The target is the ribonuclease P protein component from Chloroflexota.

Target sequence: MHKKHRLRANADIERLRREGRSQAHPLLVILMLPNDREISRFGFAVGRRIGNAARRNQIKRRMREAVRHRLARQEVSSGWDVLLIARRPIAEASYQQVDEAIGLLLRRAKLVNEGLL

Starting antibody Fv, numbered sequentially along each chain: VH: DVQLQESGPSLVKPSQTLSLTCSVTGDSIRYGFWSWIRKFPGNRLEYMGYVRSLGRTKYNPSLKSRISITRDTSKNQYYLDLNSVTTEDTATYYCANLDRGYWGQGTLVTVSA VL: DIVLTQSPATLSVTPGNSVSLSCRASQSIADLLHWYQQKSHESPRLLIKYATTLESGIPSRFSGSGSGTDFTLSINSVETEDFGMYFCQQSYEFPETFGGGTKLEIK

Structure prediction before any mutation:
């Protein structure tokens, strides 16, 4: 995923946790706030209760890939900071199920750029 | 307490531009999806388009060549311009933010010679 | 555009009875279906969002169900203030679209 789309600063992530609007799915939650930028930025959180470090990194890579391919296809609207937070059931989900859950949540949040589809 | 209030002419002649204002109080229009929706005689509702952060817009393809939605965040207002109207554009026009459940009271605009 | 078909067009009911209103989408829209009430000379009022979530301030006699293509609004023990028009609306795909409405009227 391109550096410009990475949400990395702790202050930005903590602001999303405090003030972000949420959309929930059994596999994950998104928190979102508008930004005044030309691009959307994404962060990923996988809690320790979900699995060991290797498993958490695998889950994080799956979520990142689901976002990355949508960004590459220009399917995501600009101007949003988004934090994707894994929920416990994601540990037993396939990549396809994770990908579909992320797609639905992005539609709920109106982050899908349908003019390119 | 959030209020959306439409204002503008109630009668417009064919081929002219229909121009409406939505005045918003109790919330800022800087963020969110601020839209125009119209209800035709016979109760059919049509989503016309929206303006959002940074003034970005999206328009119903059925109206894309005729419609413009703009905003002024300093006045907390956003606007509809619909060009080249015909009698088929006679409708009650609403400003709305569907994500938050906000609707204006609606204003009837009649297009007649 | 996604077509929403509401049925019946008109429902006559005696207060105290329960009713169900149908909305069918021309393709799957997951749970991105919302219900509105509109009384004469008033603006639409959001009742249910995301198929099943009751909006704040809406009486608990209203409920929503369904996902995919088939959705139902239920009103348990209809009250006299419930008469009017009911619309479904999808937010799955732009442009958002509305159903043709169901008129709920007193028997």

All structures and binding effects here are computed rather than measured, and may be mistaken.

## Round 1: heavy Arg52

Q: Heavy Arg52, in CDR-H2, hydrogen-bonds to the backbone of target Ser78. Is asparagine in its place predicted to be affinity-enhancing, affinity-reducing or neutral?

A: Strongly affinity-reducing, by prediction, so the starting antibody remains the working design. No reliable pose emerges. Asparagine may be too short to reach this target loop.

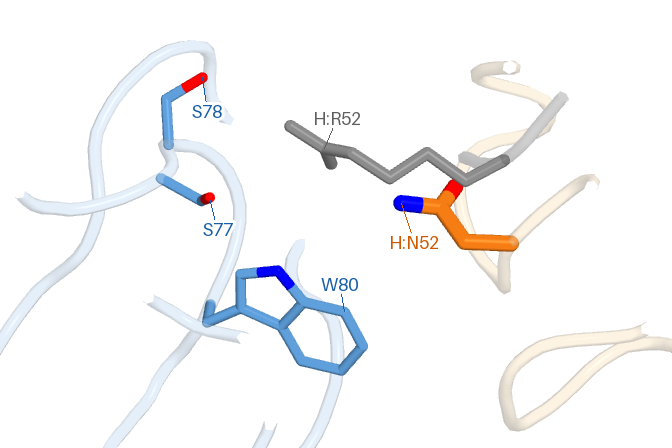
Asparagine (orange) in place of heavy Arg52 (gray), with target Ser77, Ser78 and Trp80 in blue. Each close-up shows one of several predicted models, with close polar atoms joined by dashes; the text follows the consensus of the predictions, so the two can differ.

## Round 2: heavy Leu54

Q: Heavy Leu54, in CDR-H2, grazes target Asp36, Arg37 and Glu38. Is a variant with arginine in its place predicted to bind more strongly?

A: No, it is predicted to bind far more weakly and is dropped. Its placement is uncertain. Despite the nearby acids, a long, positive side chain may sit poorly beside target Arg37.

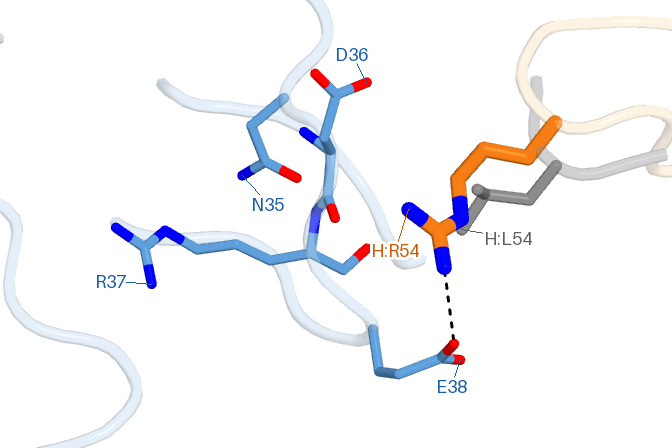
Arginine in place of heavy Leu54, with target Asn35, Asp36, Arg37 and Glu38.

## Round 3: light Glu96

Q: Light Glu96, in CDR-L3, forms a salt bridge with target Lys110. What does tyrosine in its place do to complex formation?

A: Complex formation is predicted to be heavily disfavoured, and glutamate stays. The variant finds no dependable pose, probably because a bulky, neutral ring cannot balance the lysine's charge.

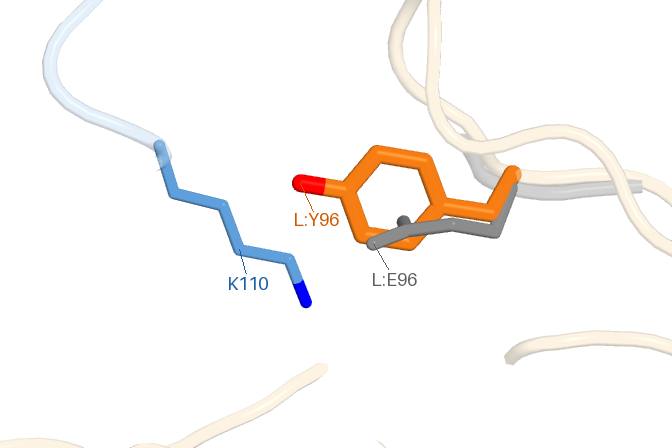
Tyrosine in place of light Glu96, overlaid on the working design's pose, with target Lys110.

## Round 4: heavy Tyr31 and Arg56

Q: Heavy Tyr31, in CDR-H1, rests on target Pro34 and hydrogen-bonds to target Asp36. Heavy Arg56, in CDR-H2, salt-bridges target Glu38 and hydrogen-bonds to target Ser78. Is binding gained or reduced with arginine in place of Tyr31 and asparagine in place of Arg56?

A: Predicted binding is greatly reduced, and neither swap is kept. The new contacts are unclear. Lost packing or lost charge pairing could be responsible, but this round cannot separate the swaps.

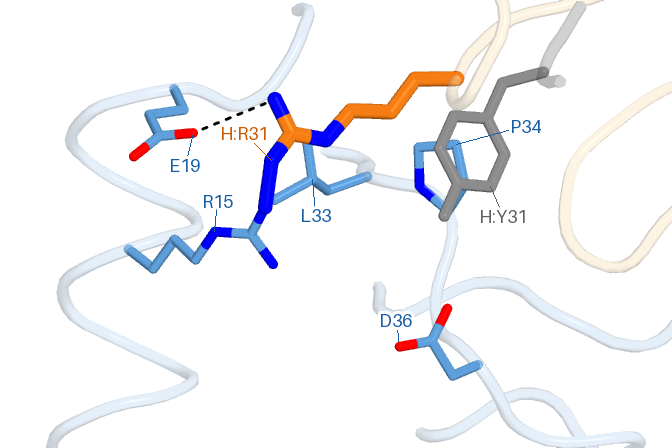
Arginine in place of heavy Tyr31, with target Arg15, Glu19, Leu33, Pro34 and Asp36.

## Round 5: heavy Asp99

Q: Heavy Asp99, in CDR-H3, lies against target Lys110 and pairs with its charge. Does tryptophan in its place make a stronger or weaker binder than the working design?

A: Far weaker, as modelled, so aspartate stays. No convincing complex forms. A large, uncharged ring plausibly crowds a basic patch better served by a small acid.

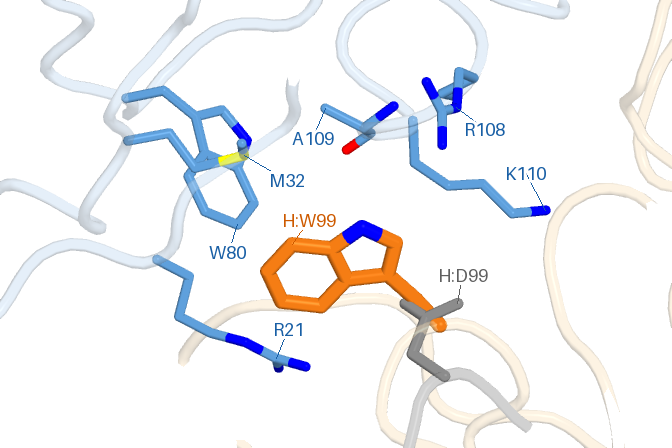
Tryptophan in place of heavy Asp99, with target residues including Arg21, Trp80 and Lys110.

## Round 6: light Asp31 and Tyr50

Q: Light Asp31, in CDR-L1, salt-bridges target Arg108, while light Tyr50, in CDR-L2, leans on the same arginine. Is glutamine in place of Asp31, together with lysine in place of Tyr50, affinity-enhancing, affinity-reducing or neutral?

A: The pair is predicted to be sharply affinity-reducing and is discarded. The pose is unresolved. Removing an acid and adding a positive charge could each be costly beside arginine, though their shares are unknown.

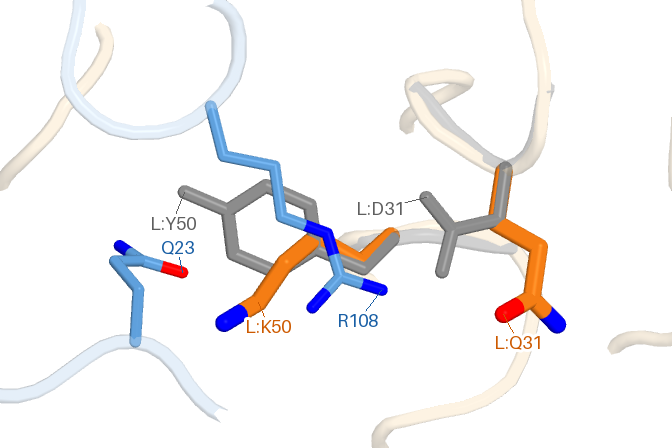
Glutamine in place of light Asp31 and lysine in place of light Tyr50, overlaid on the working design's pose, with target Gln23 and Arg108.

## Round 7: light Tyr50

Q: The ring of light Tyr50 lies against target Arg108. Is a variant with serine in its place predicted to bind more strongly?

A: No, predicted binding is much weaker, and the swap is dropped. No trustworthy pose results. Serine retains a hydroxyl but lacks the ring, suggesting that a broad surface against the arginine matters.

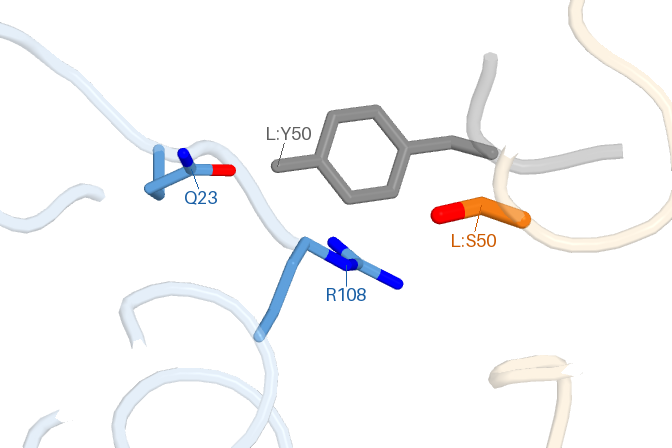
Serine in place of light Tyr50, with target Gln23 and Arg108.

## Round 8: light Ser91

Q: Light Ser91, in CDR-L3, only brushes target Arg107. How does isoleucine in its place affect complex formation?

A: Complex formation is predicted to be strongly disfavoured, so serine stays. The variant cannot be placed reliably, and serine's faint contact does not explain the loss. A larger, branched side chain might disturb the antibody's own loops.

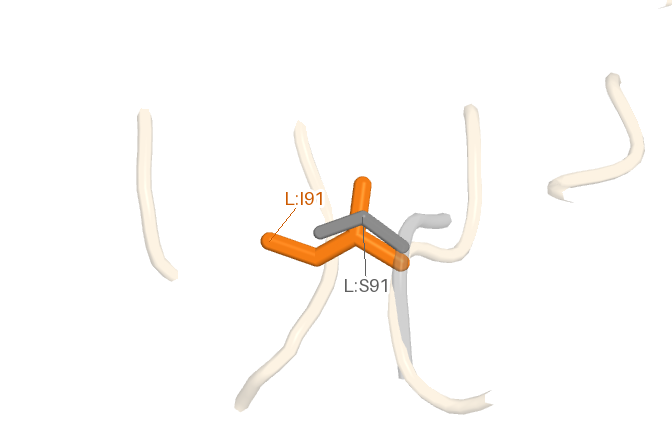
Isoleucine in place of light Ser91, with no target residue near enough to show.

## Round 9: heavy Tyr31

Q: Heavy Tyr31 contacts target Pro34 and Asp36. Is binding gained or reduced with arginine in its place as the only swap?

A: Greatly reduced, by prediction, and the working design stands. Again no clear pose emerges. Arginine probably offers the proline a poorer nonpolar surface. This swap suffices for a loss like that in round 4, leaving the effect of asparagine at heavy 56 unknown.

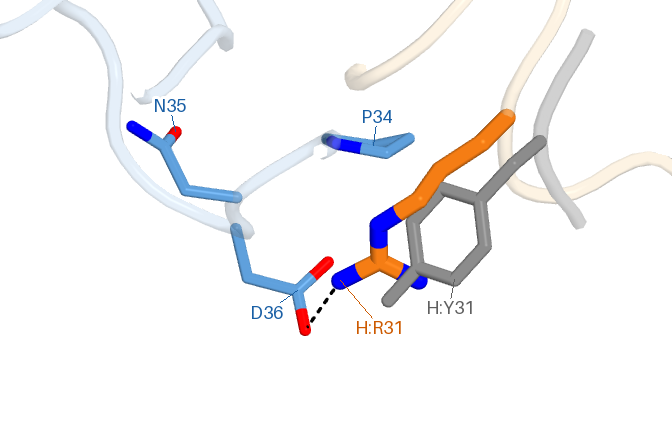
Arginine in place of heavy Tyr31, with target Pro34, Asn35 and Asp36.

## Round 10: light Phe94

Q: Light Phe94, in CDR-L3, lies against target Glu114 and makes a backbone hydrogen bond to it. Does asparagine in its place make a stronger or weaker binder than the working design?

A: Stronger, as predicted by the model, and this becomes the working design. Light Asn94 keeps the backbone bond and gives up the packing. A small, polar side chain may suit the charged glutamate's surroundings better than a hydrophobic ring.

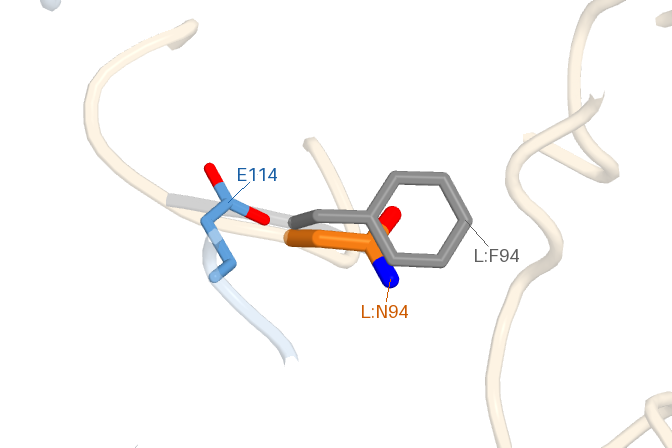
Asparagine in place of light Phe94, with target Glu114.

## Round 11: light Asp31

Q: Light Asp31 pairs with the charge of target Arg108. Is glutamate in its place affinity-enhancing, affinity-reducing or neutral?

A: It is computed to be affinity-reducing, so aspartate stays. Glutamate keeps the salt bridge and adds contact with target Leu104, so the contacts leave the loss unexplained. The longer, more flexible side chain may cost more to hold in position.

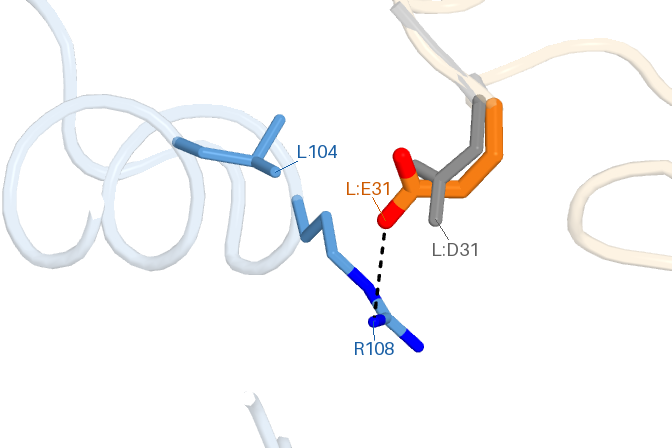
Glutamate in place of light Asp31, with target Leu104 and Arg108.

## Round 12: light Ala30

Q: Light Ala30, in CDR-L1, just reaches target Leu104 in the working design. Is a variant with proline in its place predicted to bind more strongly?

A: No, it is expected to bind more weakly and is set aside. Proline sits more fully against the leucine, but its rigid backbone may strain the loop.

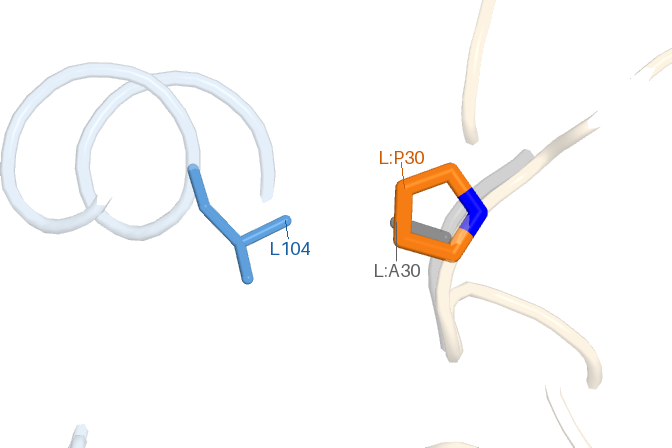
Proline in place of light Ala30, with target Leu104.

## Round 13: light Tyr50

Q: In the working design, light Tyr50 rests on target Arg108 and also hydrogen-bonds to target Gln23. What does phenylalanine in its place do to complex formation?

A: Complex formation is predicted to be favoured, and the swap joins the working design. The hydrogen bond goes, while the ring stays against the arginine. Together with the serine result, this suggests that the ring is the useful part and the hydroxyl is dispensable.

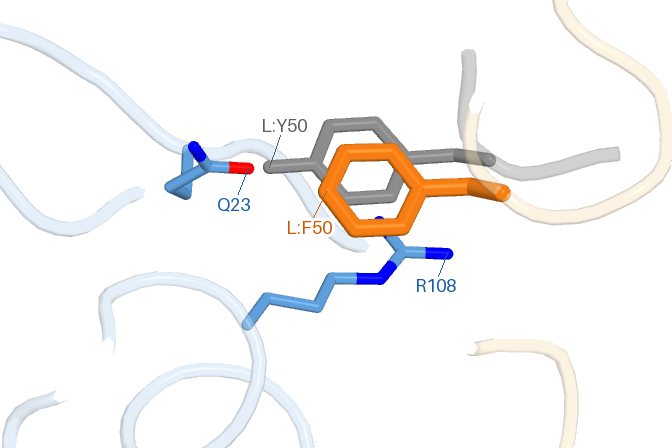
Phenylalanine in place of light Tyr50, with target Gln23 and Arg108.

## Round 14: heavy Tyr31 and light Glu93

Q: Heavy Tyr31 now simply rests on target Pro34, and light Glu93, in CDR-L3, skims target Arg107. Is binding gained or reduced with leucine in place of Tyr31 and arginine in place of Glu93?

A: Predicted binding is gained, and both swaps are carried forward. Heavy Leu31 keeps the proline contact, while light Arg93 brings a like charge near target Arg107. Elsewhere, heavy Arg52 loses its bond to the backbone of target Ser78, and heavy Asp99 loses its packing and salt bridge with target Lys110. These changes do not explain the gain, and neither swap can be credited alone.

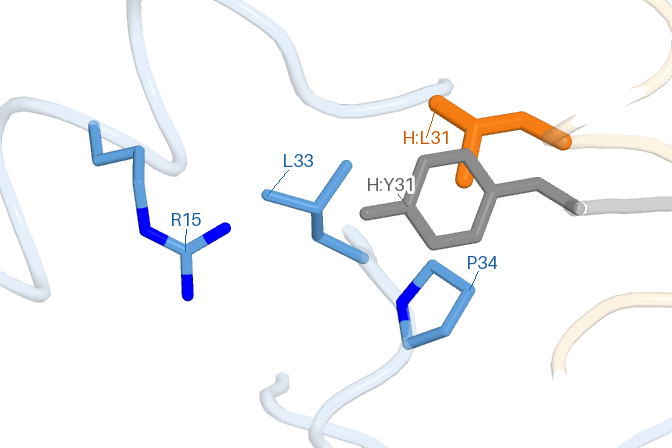
Leucine in place of heavy Tyr31, with target Arg15, Leu33 and Pro34.

## Round 15: heavy Gly32

Q: Heavy Gly32, in CDR-H1, has no consistent contact with the target. Does aspartate in its place make a stronger or weaker binder than the working design?

A: Neither; predicted binding is about on par, and glycine stays. The aspartate salt-bridges target Arg21, heavy Arg56 gains a hydrogen bond to target Ser78, and heavy Asp99 regains its bridge to target Lys110. The cost of stripping water from these charges may offset the new pairings.

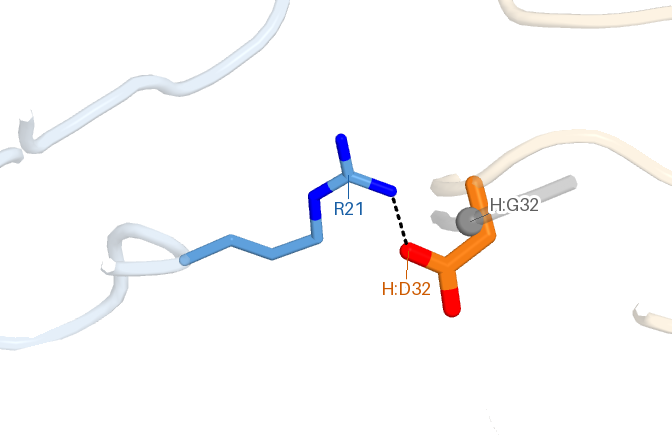
Aspartate in place of heavy Gly32, with target Arg21.

## Round 16: light Ala30

Q: Light Ala30 makes glancing contact with target Leu104. Is leucine in its place affinity-enhancing, affinity-reducing or neutral?

A: Roughly neutral in the prediction, so alanine stays. The new side chain settles against target Leu104. As with proline, fuller contact brings no advantage, suggesting that this spot has little more to offer.

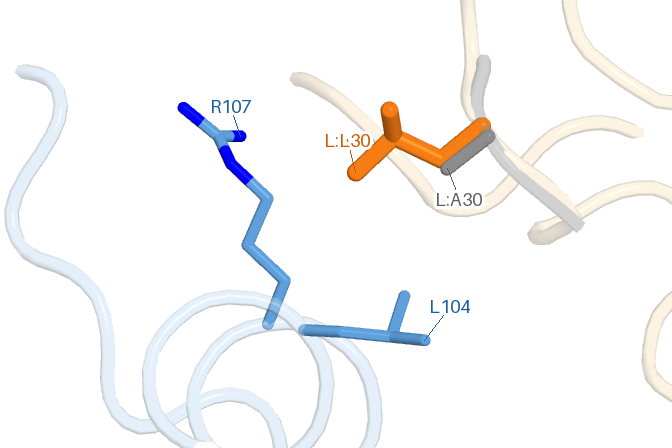
Leucine in place of light Ala30, with target Leu104 and Arg107.

## Round 17: heavy Phe33

Q: Heavy Phe33, in CDR-H1, nestles among target Arg21, Trp80 and Lys110. Is a variant with leucine in its place predicted to bind more strongly?

A: No, modelled binding is weaker, and phenylalanine stays. Of those partners, leucine retains only the lysine. Heavy Leu31 now meets target Leu33, heavy Tyr50 meets target Lys110, and heavy Arg52 hydrogen-bonds to the backbone of target Ala109, while light Phe50 loses contact with target Gln23. These adjustments apparently cannot replace a flat ring suited to both aromatic and positively charged neighbours.

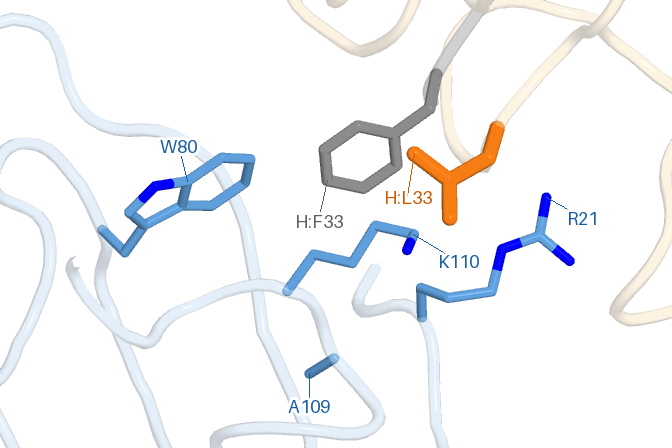
Leucine in place of heavy Phe33, with target Arg21, Trp80, Ala109 and Lys110.

## Round 18: light Leu32

Q: Light Leu32, in CDR-L1, lies against target Arg107 and Arg108. How does aspartate in its place affect complex formation?

A: Complex formation is predicted to be severely disfavoured, so leucine stays. The variant has no well-defined pose. Leucine probably covers the nonpolar stems of the arginines, which a short acid cannot do despite its complementary charge.

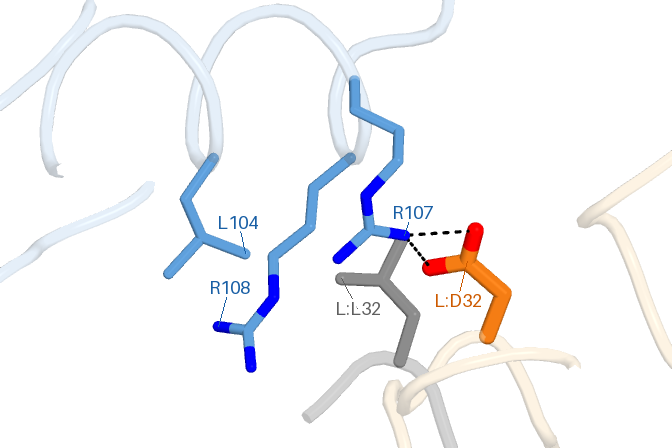
Aspartate in place of light Leu32, with target Leu104, Arg107 and Arg108.

## What the predictions favour

The best design is the working design from round 14, carrying heavy Leu31 and light Phe50, Arg93 and Asn94. It is predicted to bind far better than the starting antibody, with moderate confidence in the modelled interface.

Final design: VH: DVQLQESGPSLVKPSQTLSLTCSVTGDSIRLGFWSWIRKFPGNRLEYMGYVRSLGRTKYNPSLKSRISITRDTSKNQYYLDLNSVTTEDTATYYCANLDRGYWGQGTLVTVSA VL: DIVLTQSPATLSVTPGNSVSLSCRASQSIADLLHWYQQKSHESPRLLIKFATTLESGIPSRFSGSGSGTDFTLSINSVETEDFGMYFCQQSYRNPETFGGGTKLEIK

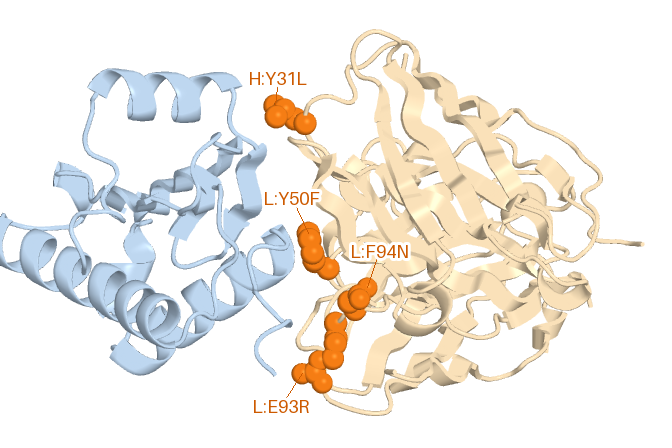
The whole final complex, with the target pale blue, the binder pale orange and side chains changed from the start as orange spheres.

Against the target's basic residues, the predictions favour a mix of well-placed acids and nonpolar surfaces. Light Asp31 pairs with target Arg108, where the shorter acid is preferred, and light Glu96 pairs with target Lys110. Heavy Asp99 pairs with target Arg21 in the final model. Around these, the predictions favour aromatic rings at heavy 33, against target Arg21, Trp80 and Lys110, and at light 50, against target Arg108, with leucine at light 32 along target Arg107 and Arg108.

Elsewhere, they favour an uncharged packing residue at heavy 31 against target Pro34, arginine at heavy 52, leucine at heavy 54 and a small serine at light 91. At light 94, where the backbone holds target Glu114, polar asparagine is preferred to phenylalanine.

The predictions argue against replacing the paired acids with large rings, removing the rings at heavy 33 or light 50, and placing arginine at heavy 31 or 54, proline at light 30 or aspartate at light 32. Added contact alone is a poor guide: neither fuller packing against target Leu104 nor a new salt bridge from heavy 32 improves predicted binding.